The target was a bacterial protein containing a Nudix hydrolase domain. Its site was a patch of strands and loops with a short stretch of helix, and the binder was an antibody Fv, numbered here sequentially along each chain. All structures and changes in binding described below were predicted, not measured.

The target sequence: MAHITRGEAEDRLATWSRREIDNSDGRLRASAVAITVIHRAGVPGIWVLKRPASMRNHAAQFALPGGRLDPGETARGAALRELDEELGIALGDDAVVGVLDDYETRSGYLMTPIVCWVDGDPEITPNPDEVQNVFFVTFNDLAAAPRFISIAESDRPVIQLPIANSLVHAPTAAVIYQFAQVVLAGLKTRVYDLEQPVFAWK

The starting design: VH: QVQLQQSGAELARPGASVKLSCKASGYTFTDYWMQWLKQRPGQGLEWIGAIFPYSGNTKFTQKFKDKATLTADKSSTTAYMQLSSLASEDSAVYYCARRDLPTIVIAYWGQGTTLTVSS VL: QAVVTQESALTTSPGETVTLTCRSSTGAVKSYEAVNWVQEKPDHLFTGLIGGMDNRFPGVPARFSGSLIGDKAALIITGAQTEDEAIYFCALQGEDYTVFGGGTKLTVL

Computed backbone of the complex, before any changes:
Amino acid sequence: MAHITRGEAEDRLATWSRREIDNSDGRLRASAVAITVIHRAGVPGIWVLKRPASMRNHAAQFALPGGRLDPGETARGAALRELDEELGIALGDDAVVGVLDDYETRSGYLMTPIVCWVDGDPEITPNPDEVQNVFFVTFNDLAAAPRFISIAESDRPVIQLPIANSLVHAPTAAVIYQFAQVVLAGLKTRVYDLEQPVFAWK
Amino acid sequence: QVQLQQSGAELARPGASVKLSCKASGYTFTDYWMQWLKQRPGQGLEWIGAIFPYSGNTKFTQKFKDKATLTADKSSTTAYMQLSSLASEDSAVYYCARRDLPTIVIAYWGQGTTLTVSS
Amino acid sequence: QAVVTQESALTTSPGETVTLTCRSSTGAVKSYEAVNWVQEKPDHLFTGLIGGMDNRFPGVPARFSGSLIGDKAALIITGAQTEDEAIYFCALQGEDYTVFGGGTKLTVL
């Protein structure tokens, strides 16, 4: 994987024509997730969380930091607030380098991915009610080939990523895949047509 | 039930190569990373690396990057580890293992393959 | 790379509570780190016990628990039994690595 600087990531995101879902009628529950780039001993990567088993079924246990927007809140504001609540770090607006495509979940959420960039390895204090483990997934790990499978319930392929020593599913896998393709590899990949496993539809 | 069946003991000369196998059953072979580990007599465990059988992607501890080659055959649900340029320090018991996803316990272990490198 | 340190040997008696510890050379073990505990019995019989710090694998007896105590990960055996005599390895798991300690030989007399 080629080295990507913060400036290169900003440039690629600044020219990205993000897909924005019109939710003015409130059909979907608005949410945001944070793709948070950190650098551990000079090695760039992102945080991926394992949720406590008691919160979700085991196949939905890997996630990005994030949650629903509060009333009147922006997606950017929600992503930064959720980082603080879930990981105990307070990032300012200057950490945000861009926004990727909105993704509509089968469960009725509009998910907006916010890309944050930290040049170091900040100390975190994860909230044990929300976070069991934190995995550092390197940019090199994100070059791993995705798996696309067919399911009987949909004409759309389901994406899976072999990261976090596991197999991560959509929606999380779709969002991470777009980050790797667009930001890290400079490609024009869209993920809105990727399907979610049936266990995630409720 | 998950089962990992490893190939039998190997005797090799210094400088040779050997290919160890790990046959998986009782689960979808292509859904899980397969781990490889080394245990020398009187020493602890060393993690060699892992392979994702679906794609063939691999990860290695640095010291094993030039020693071990990991492959997988999806049709036979068998993972392989080839060890090259064998030396006396390669004499050990080698294990394949798989994690349980919910607990991330290294839950399932092969029985081990003993490799003896001697002249 | 991190060095993981464990007690070389511990002795306990049936019914007693014993605590095995796991220390990292790079600093305090964090509550969110993926720590694994594995049991080795004679003839290279390995059994995974604990993952992710404190998640017990199904079927592992409830007397085994994982926790963080101060700067160290710990395996606690509450009410040790003679069958628990074994070598116990801890491991720190990352995305691209797993580092094992040297193992603790537990004797139950």

Each candidate was built on and compared with the best design so far, called the template.

The first candidate put aspartate in place of heavy Trp33, which lay against the target's Pro162 and Asn165. Scoring this mutation suggested far poorer binding, and no reliable complex emerged. A short, charged side chain probably could not replace the broad ring.

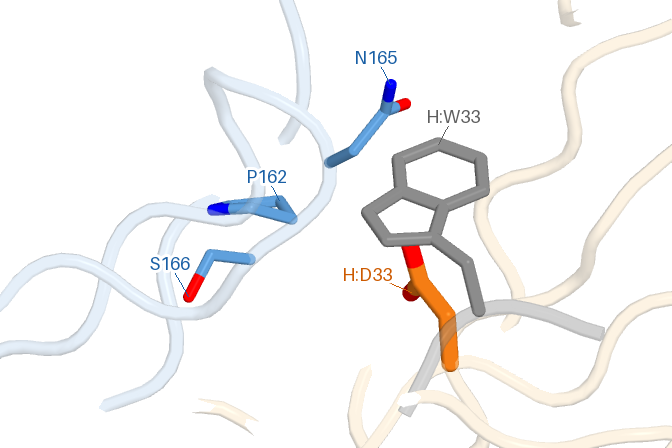
Aspartate in place of heavy Trp33 near target Pro162, Asn165 and Ser166, with the old side chain gray, the new one orange and target residues blue. Here and below, any dashes link polar atoms that lie close in one sampled model; a bond that most other predictions lack is treated as absent in the text.

Next came leucine in place of heavy Tyr54, which rested on the target's Arg147, and valine in place of heavy Leu101, which met its Ser166. According to the structural model, the pair sharply decreased binding. The binder's position became uncertain, and neither mutation could be singled out.

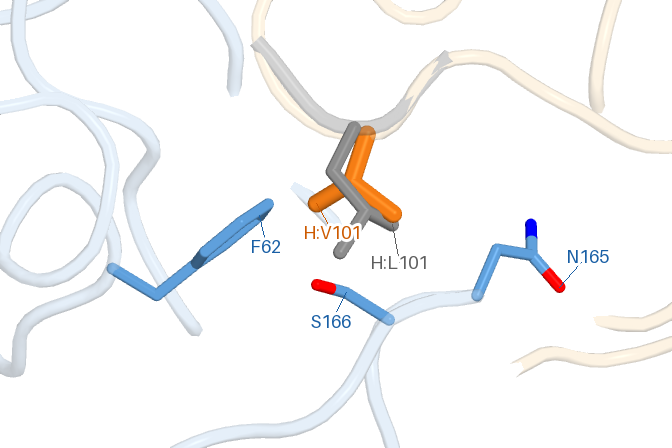
Valine in place of heavy Leu101, overlaid on the template's pose, near target Phe62, Asn165 and Ser166.

The third candidate had asparagine in place of light Ala34, which sat against the target's Phe135. According to the prediction, this made the binder better at holding the target. The new amide hydrogen-bonded to target Asn133 and the backbone of Val134, suggesting that this strand offered polar partners a methyl group could not use. Heavy Lys59 and light Asn55 also gained hydrogen bonds, and this became the template.

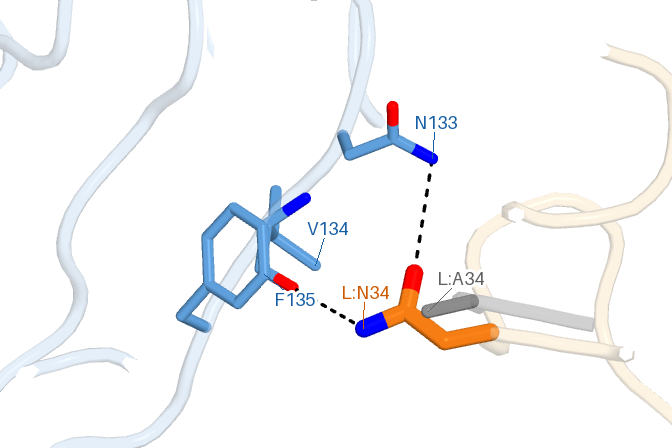
Asparagine in place of light Ala34 beside target Asn133, Val134 and Phe135.

Candidate four combined glutamate in place of heavy Pro102, whose backbone bonded to the target's Gln132, with tyrosine in place of light Gln93, which had no stable contact. Their predicted effect was to strengthen binding. Glu102 bonded through its backbone to target Lys50, while Tyr93 only grazed target Asn165. Elsewhere, the light chain lost some hydrogen bonds, but its Tyr32 reached the target's Trp47 and its Glu33 formed a salt bridge with Arg40. The gain may have come from this resettling, and both mutations were carried forward.

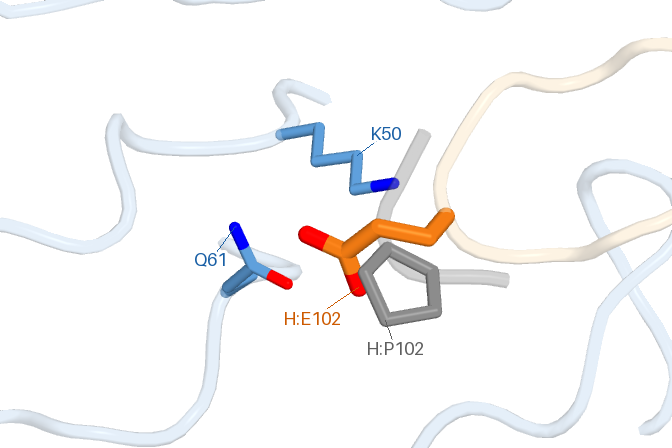
Glutamate in place of heavy Pro102, with target Lys50 and Gln61.

The binder was then given leucine in place of light Tyr32, which nestled among the target's Trp47, Ile124, Pro126 and Val134. Its computed affinity fell steeply, with no dependable binding position. Hydrophobicity alone seemed insufficient for this patch.

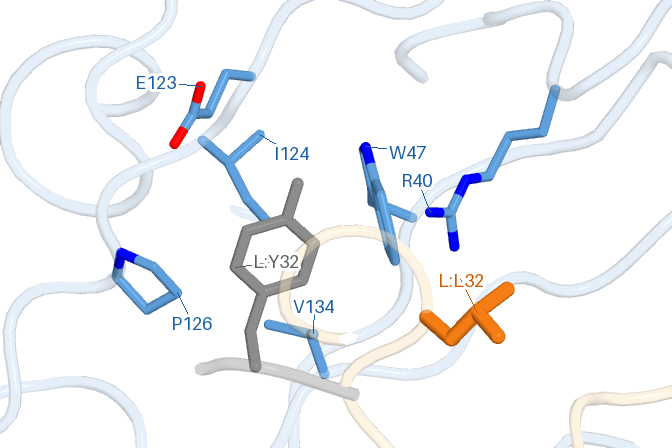
Leucine in place of light Tyr32, overlaid on the template's pose, among target Trp47, Ile124, Pro126 and Val134.

Candidate six had lysine in place of light Tyr93, which only brushed the target's Asn165. When introduced, it greatly impaired modelled binding. The binder docked differently, with the lysine forming a salt bridge to target Asp155. A new charge pair evidently did not guarantee a better interface.

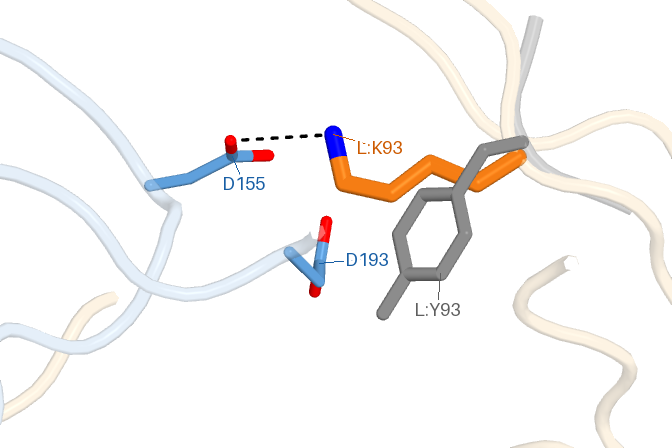
Lysine in place of light Tyr93, with the template overlaid on the new pose, near target Asp155 and Asp193.

Candidate seven put glycine in place of heavy Tyr54, removing the ring that lay on the target's Arg147. Scoring suggested better binding, and this became the template. Glycine scarcely touched the arginine, so direct contacts did not explain the gain. Less bulk or a freer backbone may have helped the loop settle.

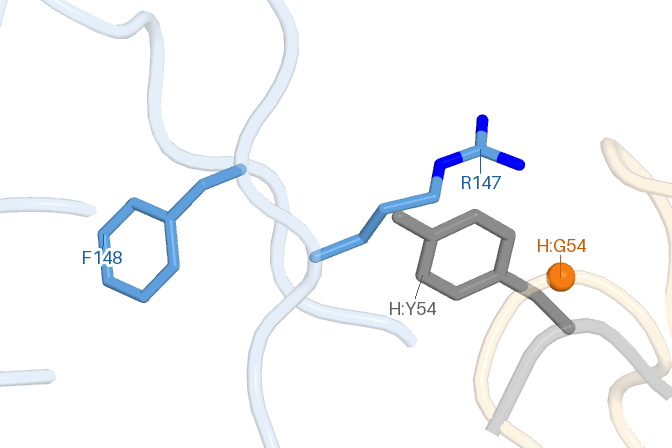
Glycine in place of heavy Tyr54 near target Arg147 and Phe148.

Methionine in place of heavy Gly54 followed, changing that faint contact with target Arg147. According to the structural model, it decreased binding substantially. Methionine did pack against the arginine, but heavy Thr30 lost its backbone bond to that residue, and heavy Asn57 lost its hold on target Ala145. The added bulk seemed to cost its neighbors more than it contributed.

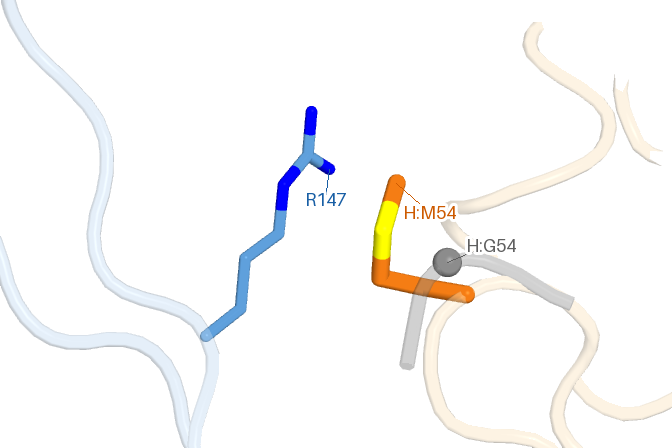
Methionine in place of heavy Gly54 beside target Arg147.

Candidate nine had valine in place of heavy Ser55, which lightly touched the target's Ala145 and Pro162. According to the prediction, the binder held the target better. Valine packed against Ala145 and Arg147, its branched, nonpolar shape probably fitting more snugly. Heavy Trp33 gained a hydrogen bond to the backbone of target Ser166 and light Tyr93 settled onto target Asn165, although heavy Lys59 lost its bond there. This became the template.

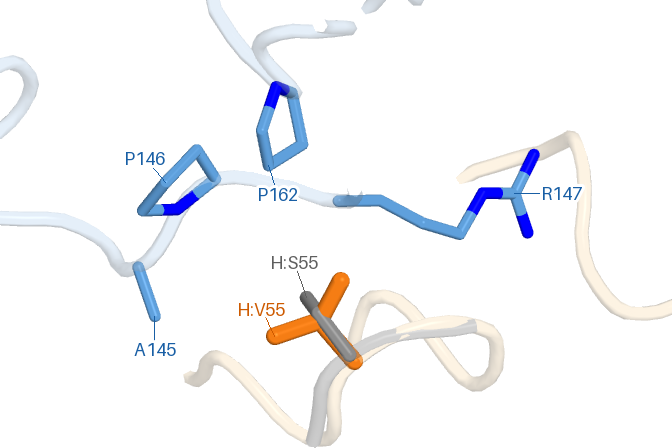
Valine in place of heavy Ser55 among target Ala145, Pro146, Arg147 and Pro162.

Next was methionine in place of light Tyr32, the ring against the target's Trp47, Ile124, Pro126 and Val134. The predicted effect was to weaken binding greatly. Methionine kept Pro126 and made a backbone bond with Val134, but shifted toward Pro128, Val131 and Gln132. Light Asn34 lost its own bond to Val134. As with leucine, the likely problem was the missing flat ring.

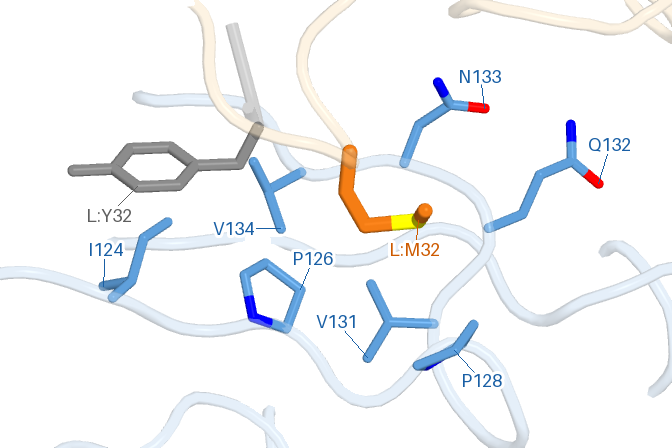
Methionine in place of light Tyr32 near target Pro126, Pro128, Val131, Gln132 and Val134.

Candidate eleven paired methionine in place of light Tyr32, at that same patch, with glutamate in place of light Lys30, which formed a salt bridge with the target's Glu123. Computed affinity dropped sharply, and no convincing complex formed. Facing acids could have repelled each other, but methionine alone had already been costly.

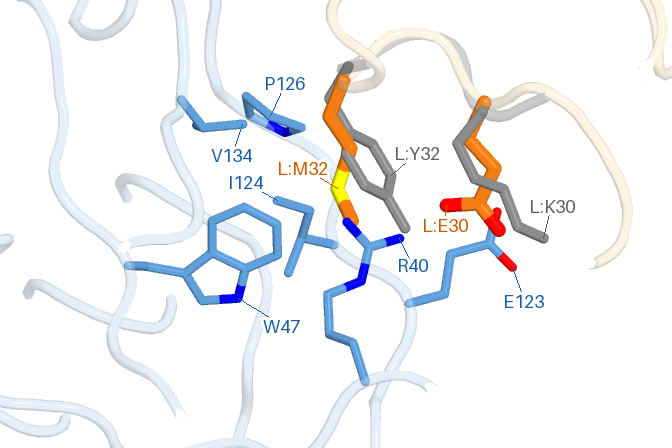
Glutamate in place of light Lys30 and methionine in place of light Tyr32, overlaid on the template's pose, near target Trp47, Glu123, Ile124 and Pro126.

Candidate twelve put phenylalanine in place of heavy Trp33, which contacted the target's Pro162, Asn165 and Ser166, and histidine in place of heavy Gly54, which grazed its Arg147. Together they severely impaired modelled binding. Phenylalanine kept Pro162 and Asn165 but lost Ser166, having no ring NH to donate a hydrogen bond. Histidine packed on Arg147, while heavy Val55 lost that contact and heavy Asn57 lost its bond to target Ala145. Either mutation could have been responsible.

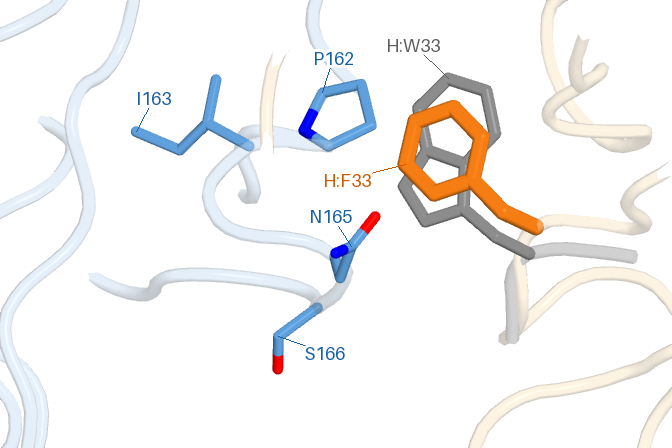
Phenylalanine in place of heavy Trp33 near target Pro162, Ile163, Asn165 and Ser166.

Then came lysine in place of heavy Arg99, which just reached the target's Asn165, and glutamate in place of heavy Ile104, which lay against its Phe135. Scoring suggested essentially unchanged binding. The lysine hydrogen-bonded to the backbone of Asn165 and to Ser166, and the glutamate formed a salt bridge with target Lys50. However, the light chain lost contacts with the target's Arg40 and Trp47. Gains and losses apparently cancelled, and the template stayed.

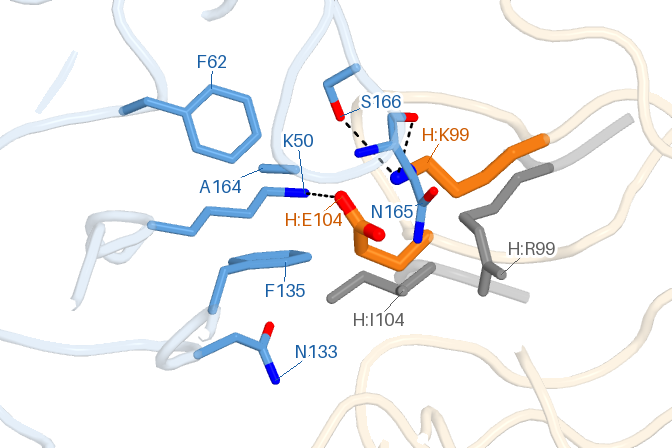
Lysine in place of heavy Arg99 and glutamate in place of heavy Ile104 near target Lys50, Phe135, Asn165 and Ser166.

Candidate fourteen had lysine in place of heavy Arg99, again at the fringe of target Asn165, and tyrosine in place of light Asn34, which bonded to target Asn133 and Val134. According to the structural model, binding decreased greatly, leaving no trustworthy pose. Since the lysine had been tolerated in another pairing, the bulky tyrosine was the likelier cause, though it was never tried alone.

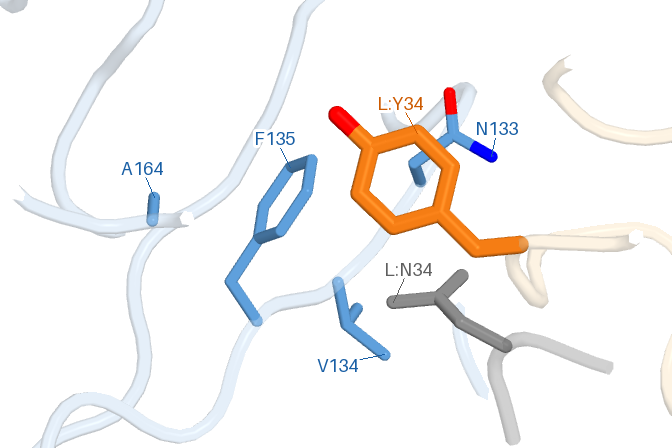
Tyrosine in place of light Asn34 near target Asn133, Val134 and Phe135.

The best design was candidate nine, carrying heavy Gly54, Val55 and Glu102 with light Asn34 and Tyr93. It was predicted to bind far better than the starting design, with a confidently modelled interface.

Its sequence: VH: QVQLQQSGAELARPGASVKLSCKASGYTFTDYWMQWLKQRPGQGLEWIGAIFPGVGNTKFTQKFKDKATLTADKSSTTAYMQLSSLASEDSAVYYCARRDLETIVIAYWGQGTTLTVSS VL: QAVVTQESALTTSPGETVTLTCRSSTGAVKSYENVNWVQEKPDHLFTGLIGGMDNRFPGVPARFSGSLIGDKAALIITGAQTEDEAIYFCALYGEDYTVFGGGTKLTVL

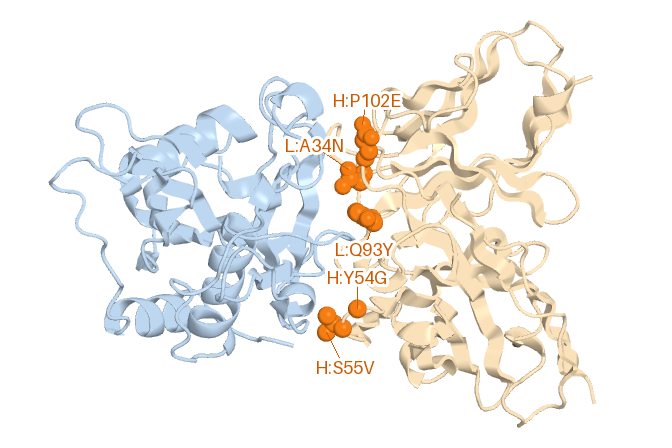
The final complex, with the target pale blue, the binder pale orange and side chains that differ from the start as orange spheres.

For this target, the predictions favored two aromatic anchors: tyrosine at light 32 against the hydrophobic patch around target Trp47, and tryptophan at heavy 33 against target Pro162, Asn165 and Ser166. They favored a small amide at light 34 to bond with the strand at target Asn133 and Val134. Near target Arg147, they preferred glycine at heavy 54 and a compact nonpolar side chain at heavy 55. Heavy Glu102 and light Tyr93 were favored as a pair. Salt bridges completed the modelled interface, joining heavy Asp31 and Lys59 to target Arg147 and Asp141, and light Lys30 and Glu33 to target Glu123 and Arg40. The predictions argued against replacing either anchor's ring, adding bulk at heavy 54, putting lysine at light 93 and, less certainly, crowding light 34.